# A nanobody against holo-[acyl-carrier-protein] synthase

The nanobody covered a mostly helical surface of holo-[acyl-carrier-protein] synthase from a Marinimicrobia bacterium, where nonpolar side chains lay among polar and charged ones. All structures and binding outcomes here were computed, and none came from an experiment.

Target sequence: MISVGTDIVKVSRIKKLLNNERFIHRVYSKKEIDYCLSRPYPELSFSGKFAGKEAVKKALYSSGRIKYIPTFKSIQILNKKDFSPFVEIDITGFYQNIVFYISVSHEKNYAIAFVHADIN

Starting nanobody: QVQLQESGGGLVQAGGSLRLSCAASGYSLRFYTVGWYRQAPGKEREFVAAIRFNDITYYADSVKGRFTISRDNAKNTVYLQMNSLKPEDTAVYYCAARRFSGPDKLYWGQGTQVTVSS

Predicted structure:
């Protein structure tokens, strides 16, 4: 079964939320925070990961295979050494292997993510 | 807002060492660039060293090779290790912090006195 999700966010909205440490820790894992703060424009990286998490939630919800929507923090949008994103979900009790494919792009004002979930 | 408290100042002989601490309360320094500045009597406050939120460090030319800035996020503290101290290093040392995002505002500590005797 294949399911998809996409999300677009305004960078300015995320930038305002980043002023709140509780928001940052509620939404992002330590690995995600460390990566974003390492980038030339941290707010773009945070926005891209936020869009990625939303796109994963949408793909999982539309699949009809998930009993409840995972938290933002439990959906990790991580990066390989070449900076390409991948999804890691810290969810105990899911029945089958799920393979995620993700692409993230950002421009000055917006971040967008597209997620393809292959649910077996 | 973040509140900063410096400590570790004192009297030391030339050639000696001190370690200054800048401890924060209320907010995590993980999200801040933290710098050290100093002001000698009758002089303007001058930059000494800084550590960015991504751990890139910067030093004034007058302290390169003698001073080392570091961060311990678990203790919410930034350190300035000062070695090979000279009488010219005598000043009140201040830490200051600026957040990685949000209003462009610099938050200051109260300062700690460093006195280097001949």
């Amino acid at each position: 079964m294949i399911s998809v999700g996409t999300d677009i966010v305004k960078v300015s909205r995320i930038k305002k939320l980043l002023n709140n440490e509780r928001f940052i820790h509620r939404v992002y894992s330590k690995k995600e925070i460390d990566y974003c703060l390492s980038r030339p424009y941290p707010e773009l990286s945070f926005s891209g990961k936020f869009a990625g998490k939303e796109a994963v939630k949408k793909a999982l919800y539309s699949s009809g295979r998930i009993k409840y929507i995972p938290t933002f923090k439990s959906i990790q949008i991580l990066n390989k050494k070449d900076f390409s994103p991948f999804v890691e979900i810290d969810i105990t009790g899911f029945y089958q292997n799920i393979v995620f494919y993700i692409s993230v792009s950002h421009e000055k004002n917006y971040a967008i993510a597209f997620v393809h979930a292959d649910i077996n | 807002q973040v509140q900063l408290q410096e400590s570790g100042g004192g009297l030391v002989q030339a050639g000696g060492s001190l370690r200054l601490s800048c401890a924060a309360s209320g907010y995590s320094l993980r999200f801040y660039t933290v710098g050290w500045y100093r002001q000698a009597p009758g002089k303007e406050r001058e930059f000494v060293a800084a550590i960015r939120f991504n751990d890139i460090t910067y030093y004034a030319d007058s302290v390169k090779g003698r001073f080392t800035i570091s961060r311990d996020n678990a203790k919410n503290t930034v350190y300035l290790q000062m070695n090979s101290l000279k009488p010219e290093d005598t000043a009140v040392y201040y830490c200051a912090a600026r957040r990685f995002s949000g209003p462009d505002k610099l938050y200051w500590g109260q300062g700690t006195q460093v006195t280097v005797s001949s």

Residues are numbered sequentially along each chain, without an antibody numbering scheme. Each step edited the nanobody and was compared with the current lead, initially the starting design.

## Contacts across the CDR loops

Step 1 made F100→E + S101→Q in CDR3. F100 had nestled against target L18, I24, L37, P42 and F46, while S101 grazed target K15, L18 and N19. The pair was predicted to impair binding severely. No reliable pose emerged, plausibly because a carboxylate is costly to bury among nonpolar side chains.

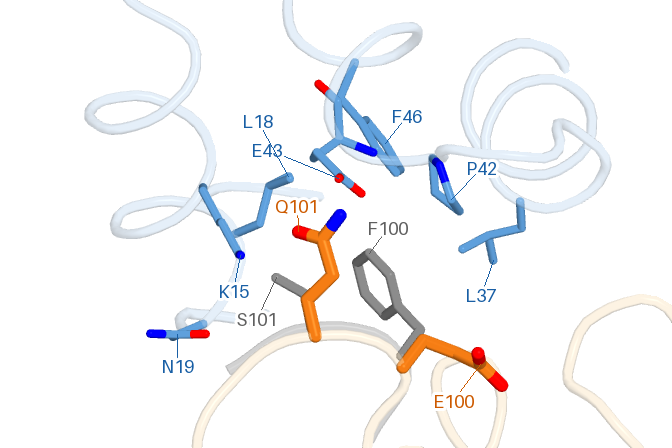
F100→E + S101→Q laid onto the earlier pose near target L18, L37 and F46, with old side chains gray, new ones orange and target residues blue. Only one of the repeated predictions is pictured each time, with dashes for its possible hydrogen bonds; only those that persist from model to model count as bonds in the text.

Step 2 combined F31→I + F53→L. In CDR1, F31 had lain against target E21, I24, H25, I33 and L37; in CDR2, F53 met target L37 and P42. Predicted binding was greatly impaired, and the binder could not be placed with confidence. Both replacements were hydrophobic, so ring size or shape probably mattered at one or both sites.

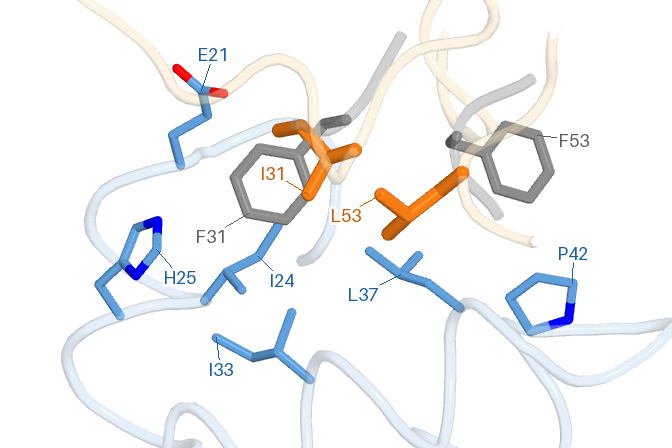
F31→I + F53→L beside target I24, I33, L37 and P42.

In step 3, Y27→H + G102→L replaced a ring resting on target E21 and a glycine whose backbone hydrogen-bonded to target N19. Predicted binding was essentially unchanged. H27 only brushed E21, and L102 leaned on N19. Binder S101 gained contact with target L18 and a hydrogen bond to N19, while F100 lost target I24, so gains and losses may have cancelled.

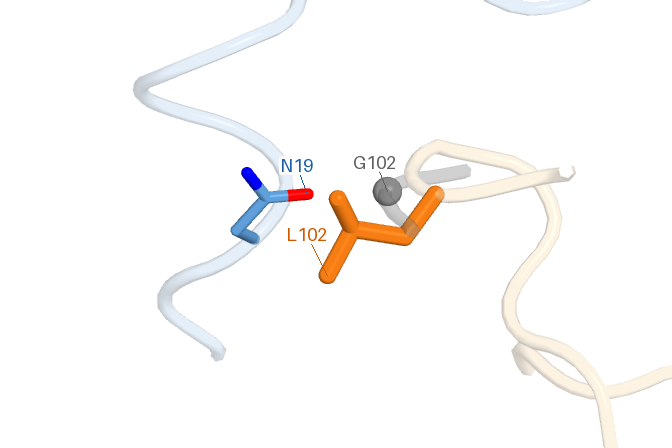
G102→L beside target N19.

Step 4, F31→D + G102→N, altered the ring over target I24, I33 and L37 and the glycine bonded to target N19. It was predicted to impair binding sharply, leaving no dependable pose. Aspartate would offer little nonpolar surface and could repel target E21, although its effect was not isolated.

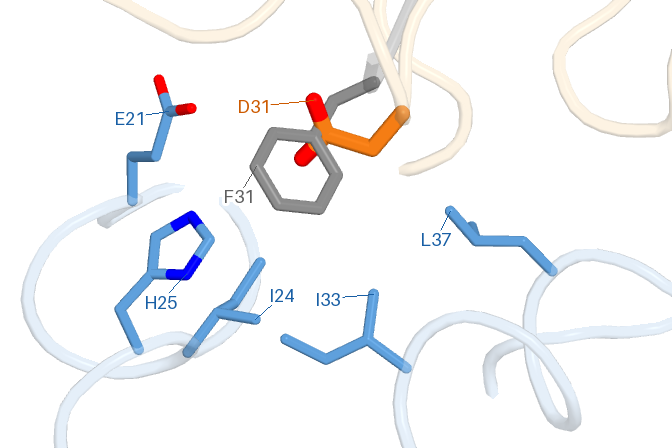
F31→D near target E21, I24, I33 and L37.

## CDR2 and the surface around target L37 and P42

Step 5 made T33→S + F53→Y. T33 had no stable target contact, and F53 lay on target L37 and P42. This was predicted to improve binding, and it became the current lead. Y53 kept the same partners and S33 remained out of contact, so the contacts did not explain the gain.

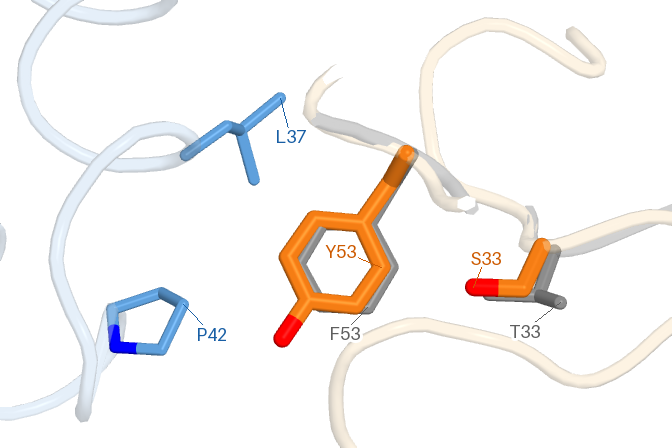
F53→Y + T33→S, with target L37 and P42.

Step 6 tried Y53→N + G102→N, replacing that ring and a glycine now only skimming target N19. The edits were predicted to impair binding. N53 hydrogen-bonded to the backbone of target L37 but lost P42, and N102 stayed marginal. Binder R99 gained a salt bridge to target E21, while F31 lost target H25 and F100 lost target I24. The new contacts apparently did not repay the lost packing.

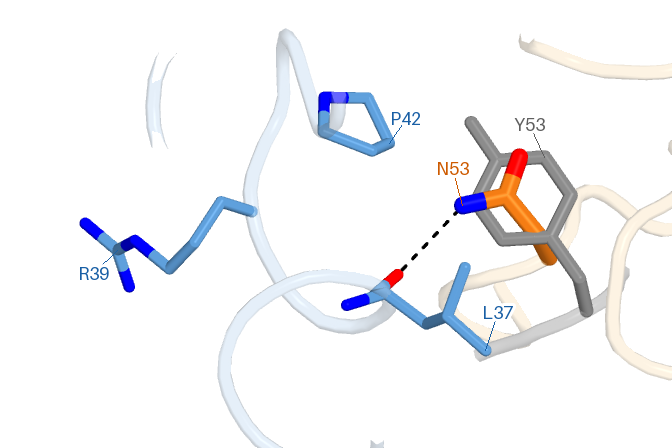
Y53→N near target L37, R39 and P42.

Step 7, L29→F + Y53→R, changed a leucine with no lasting target contact and the tyrosine on target L37 and P42. Impaired binding was again predicted. F29 made no steady contact, and R53 retained only P42. Binder R30 also lost target L37 and F31 lost target H25. A flexible, charged chain probably covered this patch less well than a ring.

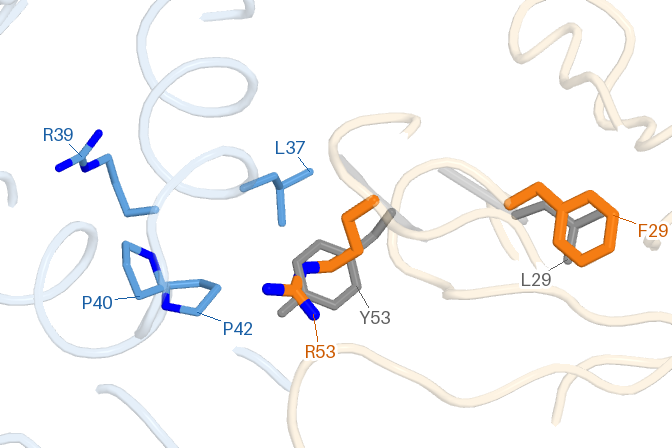
Y53→R + L29→F, with target L37, R39, P40 and P42.

## The nonpolar patch and its rim

Step 8 made F100→L + S101→D, replacing the ring against target L18, I24, L37, P42 and F46 and the serine lightly touching target K15 and N19. A large impairment of binding was predicted, with no trustworthy pose. Leucine may have underfilled the site, or aspartate may have been poorly tolerated beside it.

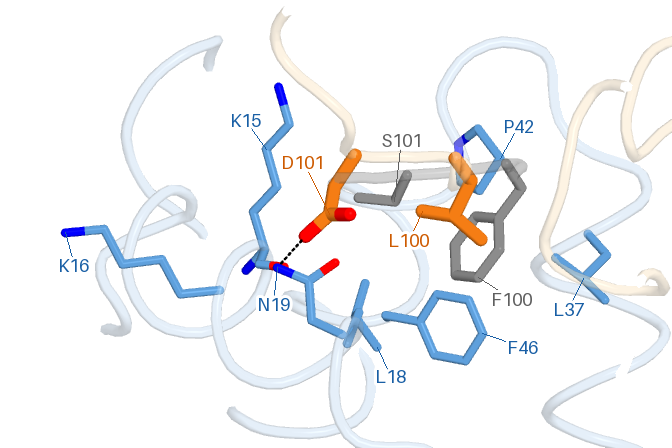
F100→L + S101→D near target K15, L18, N19 and F46.

Step 9, Y53→Q + F100→N, exchanged both rings that shared target L37 and P42. It was predicted to impair binding heavily, and the binder's position became uncertain. Polar amides were probably poor substitutes on this hydrophobic surface.

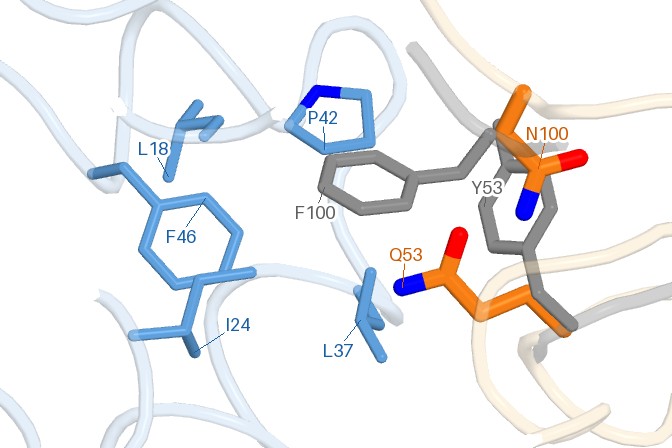
Y53→Q + F100→N laid onto the earlier pose near target L18, L37, P42 and F46.

Step 10 introduced S28→A + R30→E. The backbone of S28 had hydrogen-bonded to target E21, while R30 formed a salt bridge with target D34 and touched target L37. Predicted binding was strongly impaired. A28 preserved the backbone bond, but E30 put a negative charge beside D34, making repulsion the likelier cause.

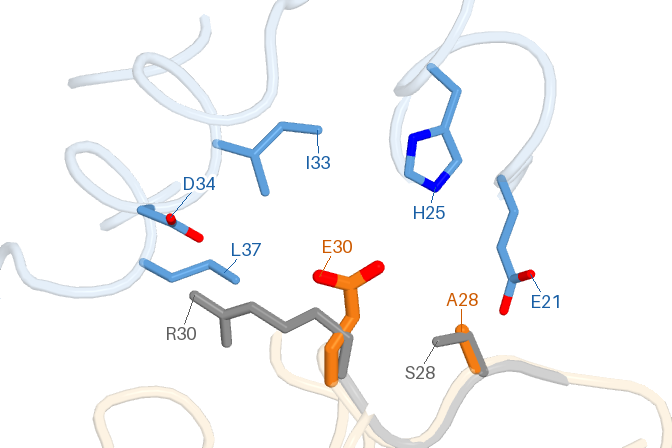
R30→E + S28→A near target E21, D34 and L37.

Step 11 paired N54→G + S101→T. N54 had grazed target L37 and S38, and S101 target K15 and N19. The variant was predicted to improve binding and took over as the current lead. G54 remained peripheral, but T101 pressed against target K15 and L18 and hydrogen-bonded to N19. Binder R52 gained hydrogen bonds to the backbone of target L37 and R39, though R30 lost L37. Threonine's added methyl may have filled space, and glycine may have let CDR2 settle.

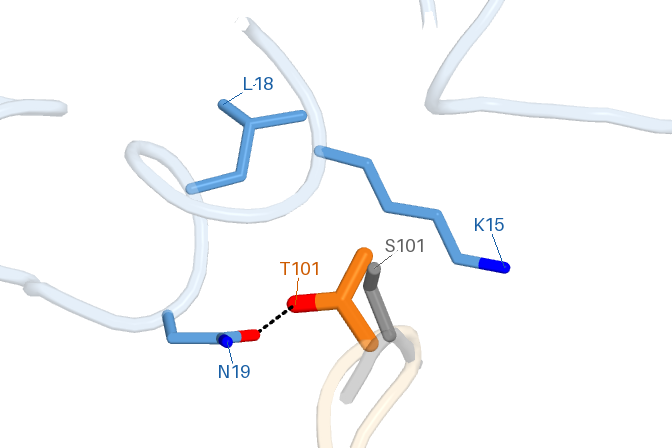
S101→T beside target K15, L18 and N19.

## Peripheral positions and the edge near target D34

Step 12, S33→T + D104→E, involved residues without persistent target contacts. Binding was predicted to stay about level. Neither replacement engaged the target, though binder F31 lost target H25. Restoring T33 at no evident cost hinted that Y53 had mattered more in step 5.

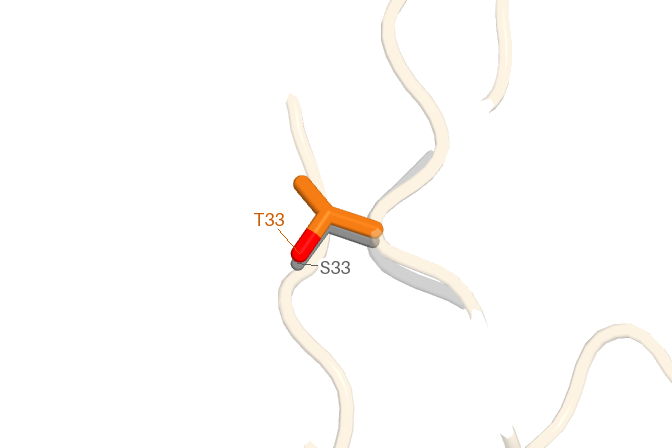
S33→T, with no target residue close enough to be drawn.

Step 13 made R30→I + K105→R. Binder R30 had bridged to target D34 but also sat near the positive target K30; K105 had no steady contact. The prediction showed no appreciable change in binding. I30 just brushed target L37, and R105 stayed out of contact. Relieving repulsion may have offset losing the salt bridge.

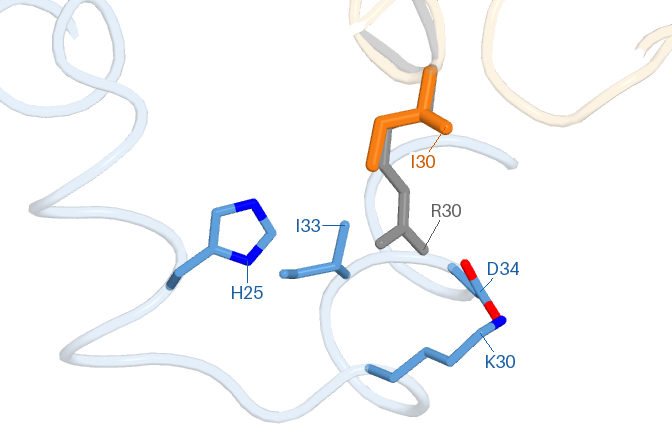
R30→I near target K30, I33 and D34.

Step 14 tried R30→I + G102→S, replacing the same arginine and the glycine whose backbone again bonded to target N19. This pair was predicted to improve binding and became the current lead. I30 and S102 made only glancing contact with target L37 and N19, respectively. Binder R99 gained a hydrogen bond to N19, while F31 lost target H25. Comparison with step 13 pointed to S102 or the combination, perhaps through a repositioned CDR3.

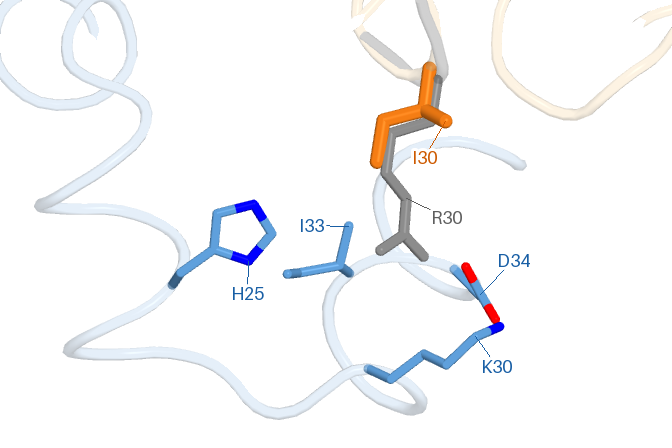
R30→I near target H25, K30, I33 and D34.

## Packing and hydrogen bonds along the helices

Step 15, Y53→E + G54→Y, changed the ring on target L37 and P42 and the glycine skimming target L37 and S38. It was predicted to impair binding substantially. E53 kept L37 but lost P42, while Y54 rested on S38. A ring one position along apparently could not compensate, and the added charge or loss of glycine may also have hurt.

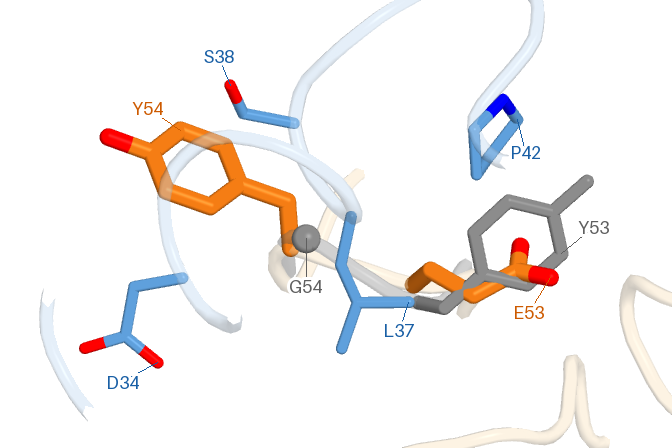
Y53→E + G54→Y near target L37, S38 and P42.

Step 16 made R52→V + R99→I. R52 had hydrogen-bonded to the backbone of target L37 and R39; R99 bonded to the backbone of target L18 and both touched and bonded to N19. Predicted binding was drastically impaired, with no credible pose. Neither new side chain could donate hydrogen bonds, a likely reason, though the sites were not tested separately.

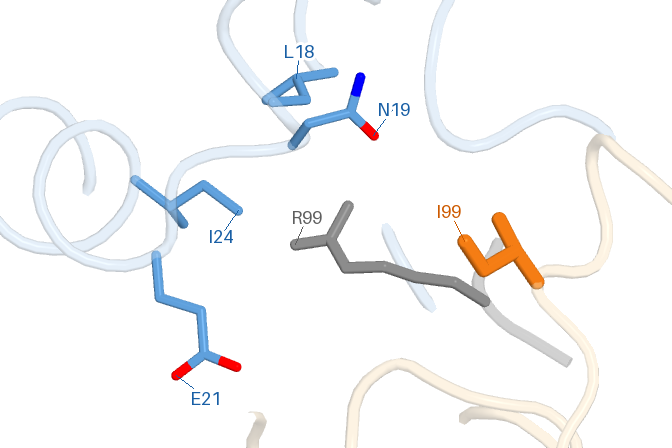
R99→I laid onto the earlier pose near target L18, N19 and E21.

Step 17 combined S28→E + F31→S. The S28 backbone had bonded to target E21, and F31 lay against target E21, I24 and L37. A major impairment of binding was predicted. E28 kept the backbone bond and added packing and a hydrogen bond with target H25, but brought like charge against E21. S31 made no steady contact. Lost packing and repulsion probably outweighed the additions, including a bond from binder R52 to the backbone of target P40.

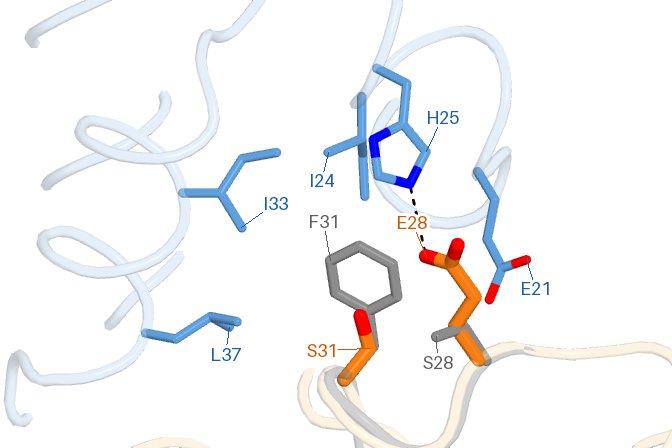
S28→E + F31→S near target E21, I24, H25 and L37.

## What this surface wants from a binder

The best design came from step 14 and carried R30→I + T33→S + F53→Y + N54→G + S101→T + G102→S. It had a confidently modelled interface and was predicted to improve binding greatly over the start.

Final nanobody: QVQLQESGGGLVQAGGSLRLSCAASGYSLIFYSVGWYRQAPGKEREFVAAIRYGDITYYADSVKGRFTISRDNAKNTVYLQMNSLKPEDTAVYYCAARRFTSPDKLYWGQGTQVTVSS

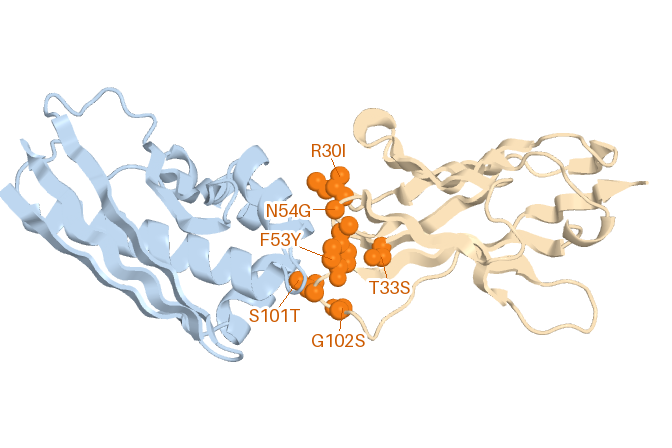
The whole final complex, with the target pale blue, the binder pale orange and side chains that differ from the start as orange spheres.

Because edits came in pairs, individual preferences remain inferences. The predictions favor aromatic rings at binder positions 31, 53 and 100, surrounding target L37: F31 also covered target I24, Y53 target P42, and F100 target L18, P42 and F46. Every variant that removed one of these rings fared worse.

Around that core, they favor long hydrogen-bond donors, R52 and R99, reaching the target backbone, and threonine at 101 to meet target L18 and N19. Small residues suited binder positions 54 and 102, though leucine was tolerated at 102. Binder Y27 and the S28 backbone met target E21, and position 30 did not need its salt bridge.

The predictions argue against aliphatic or polar substitutes for the core rings, against removing both hydrogen-bonding arginines, and against acidic side chains facing target E21 or D34.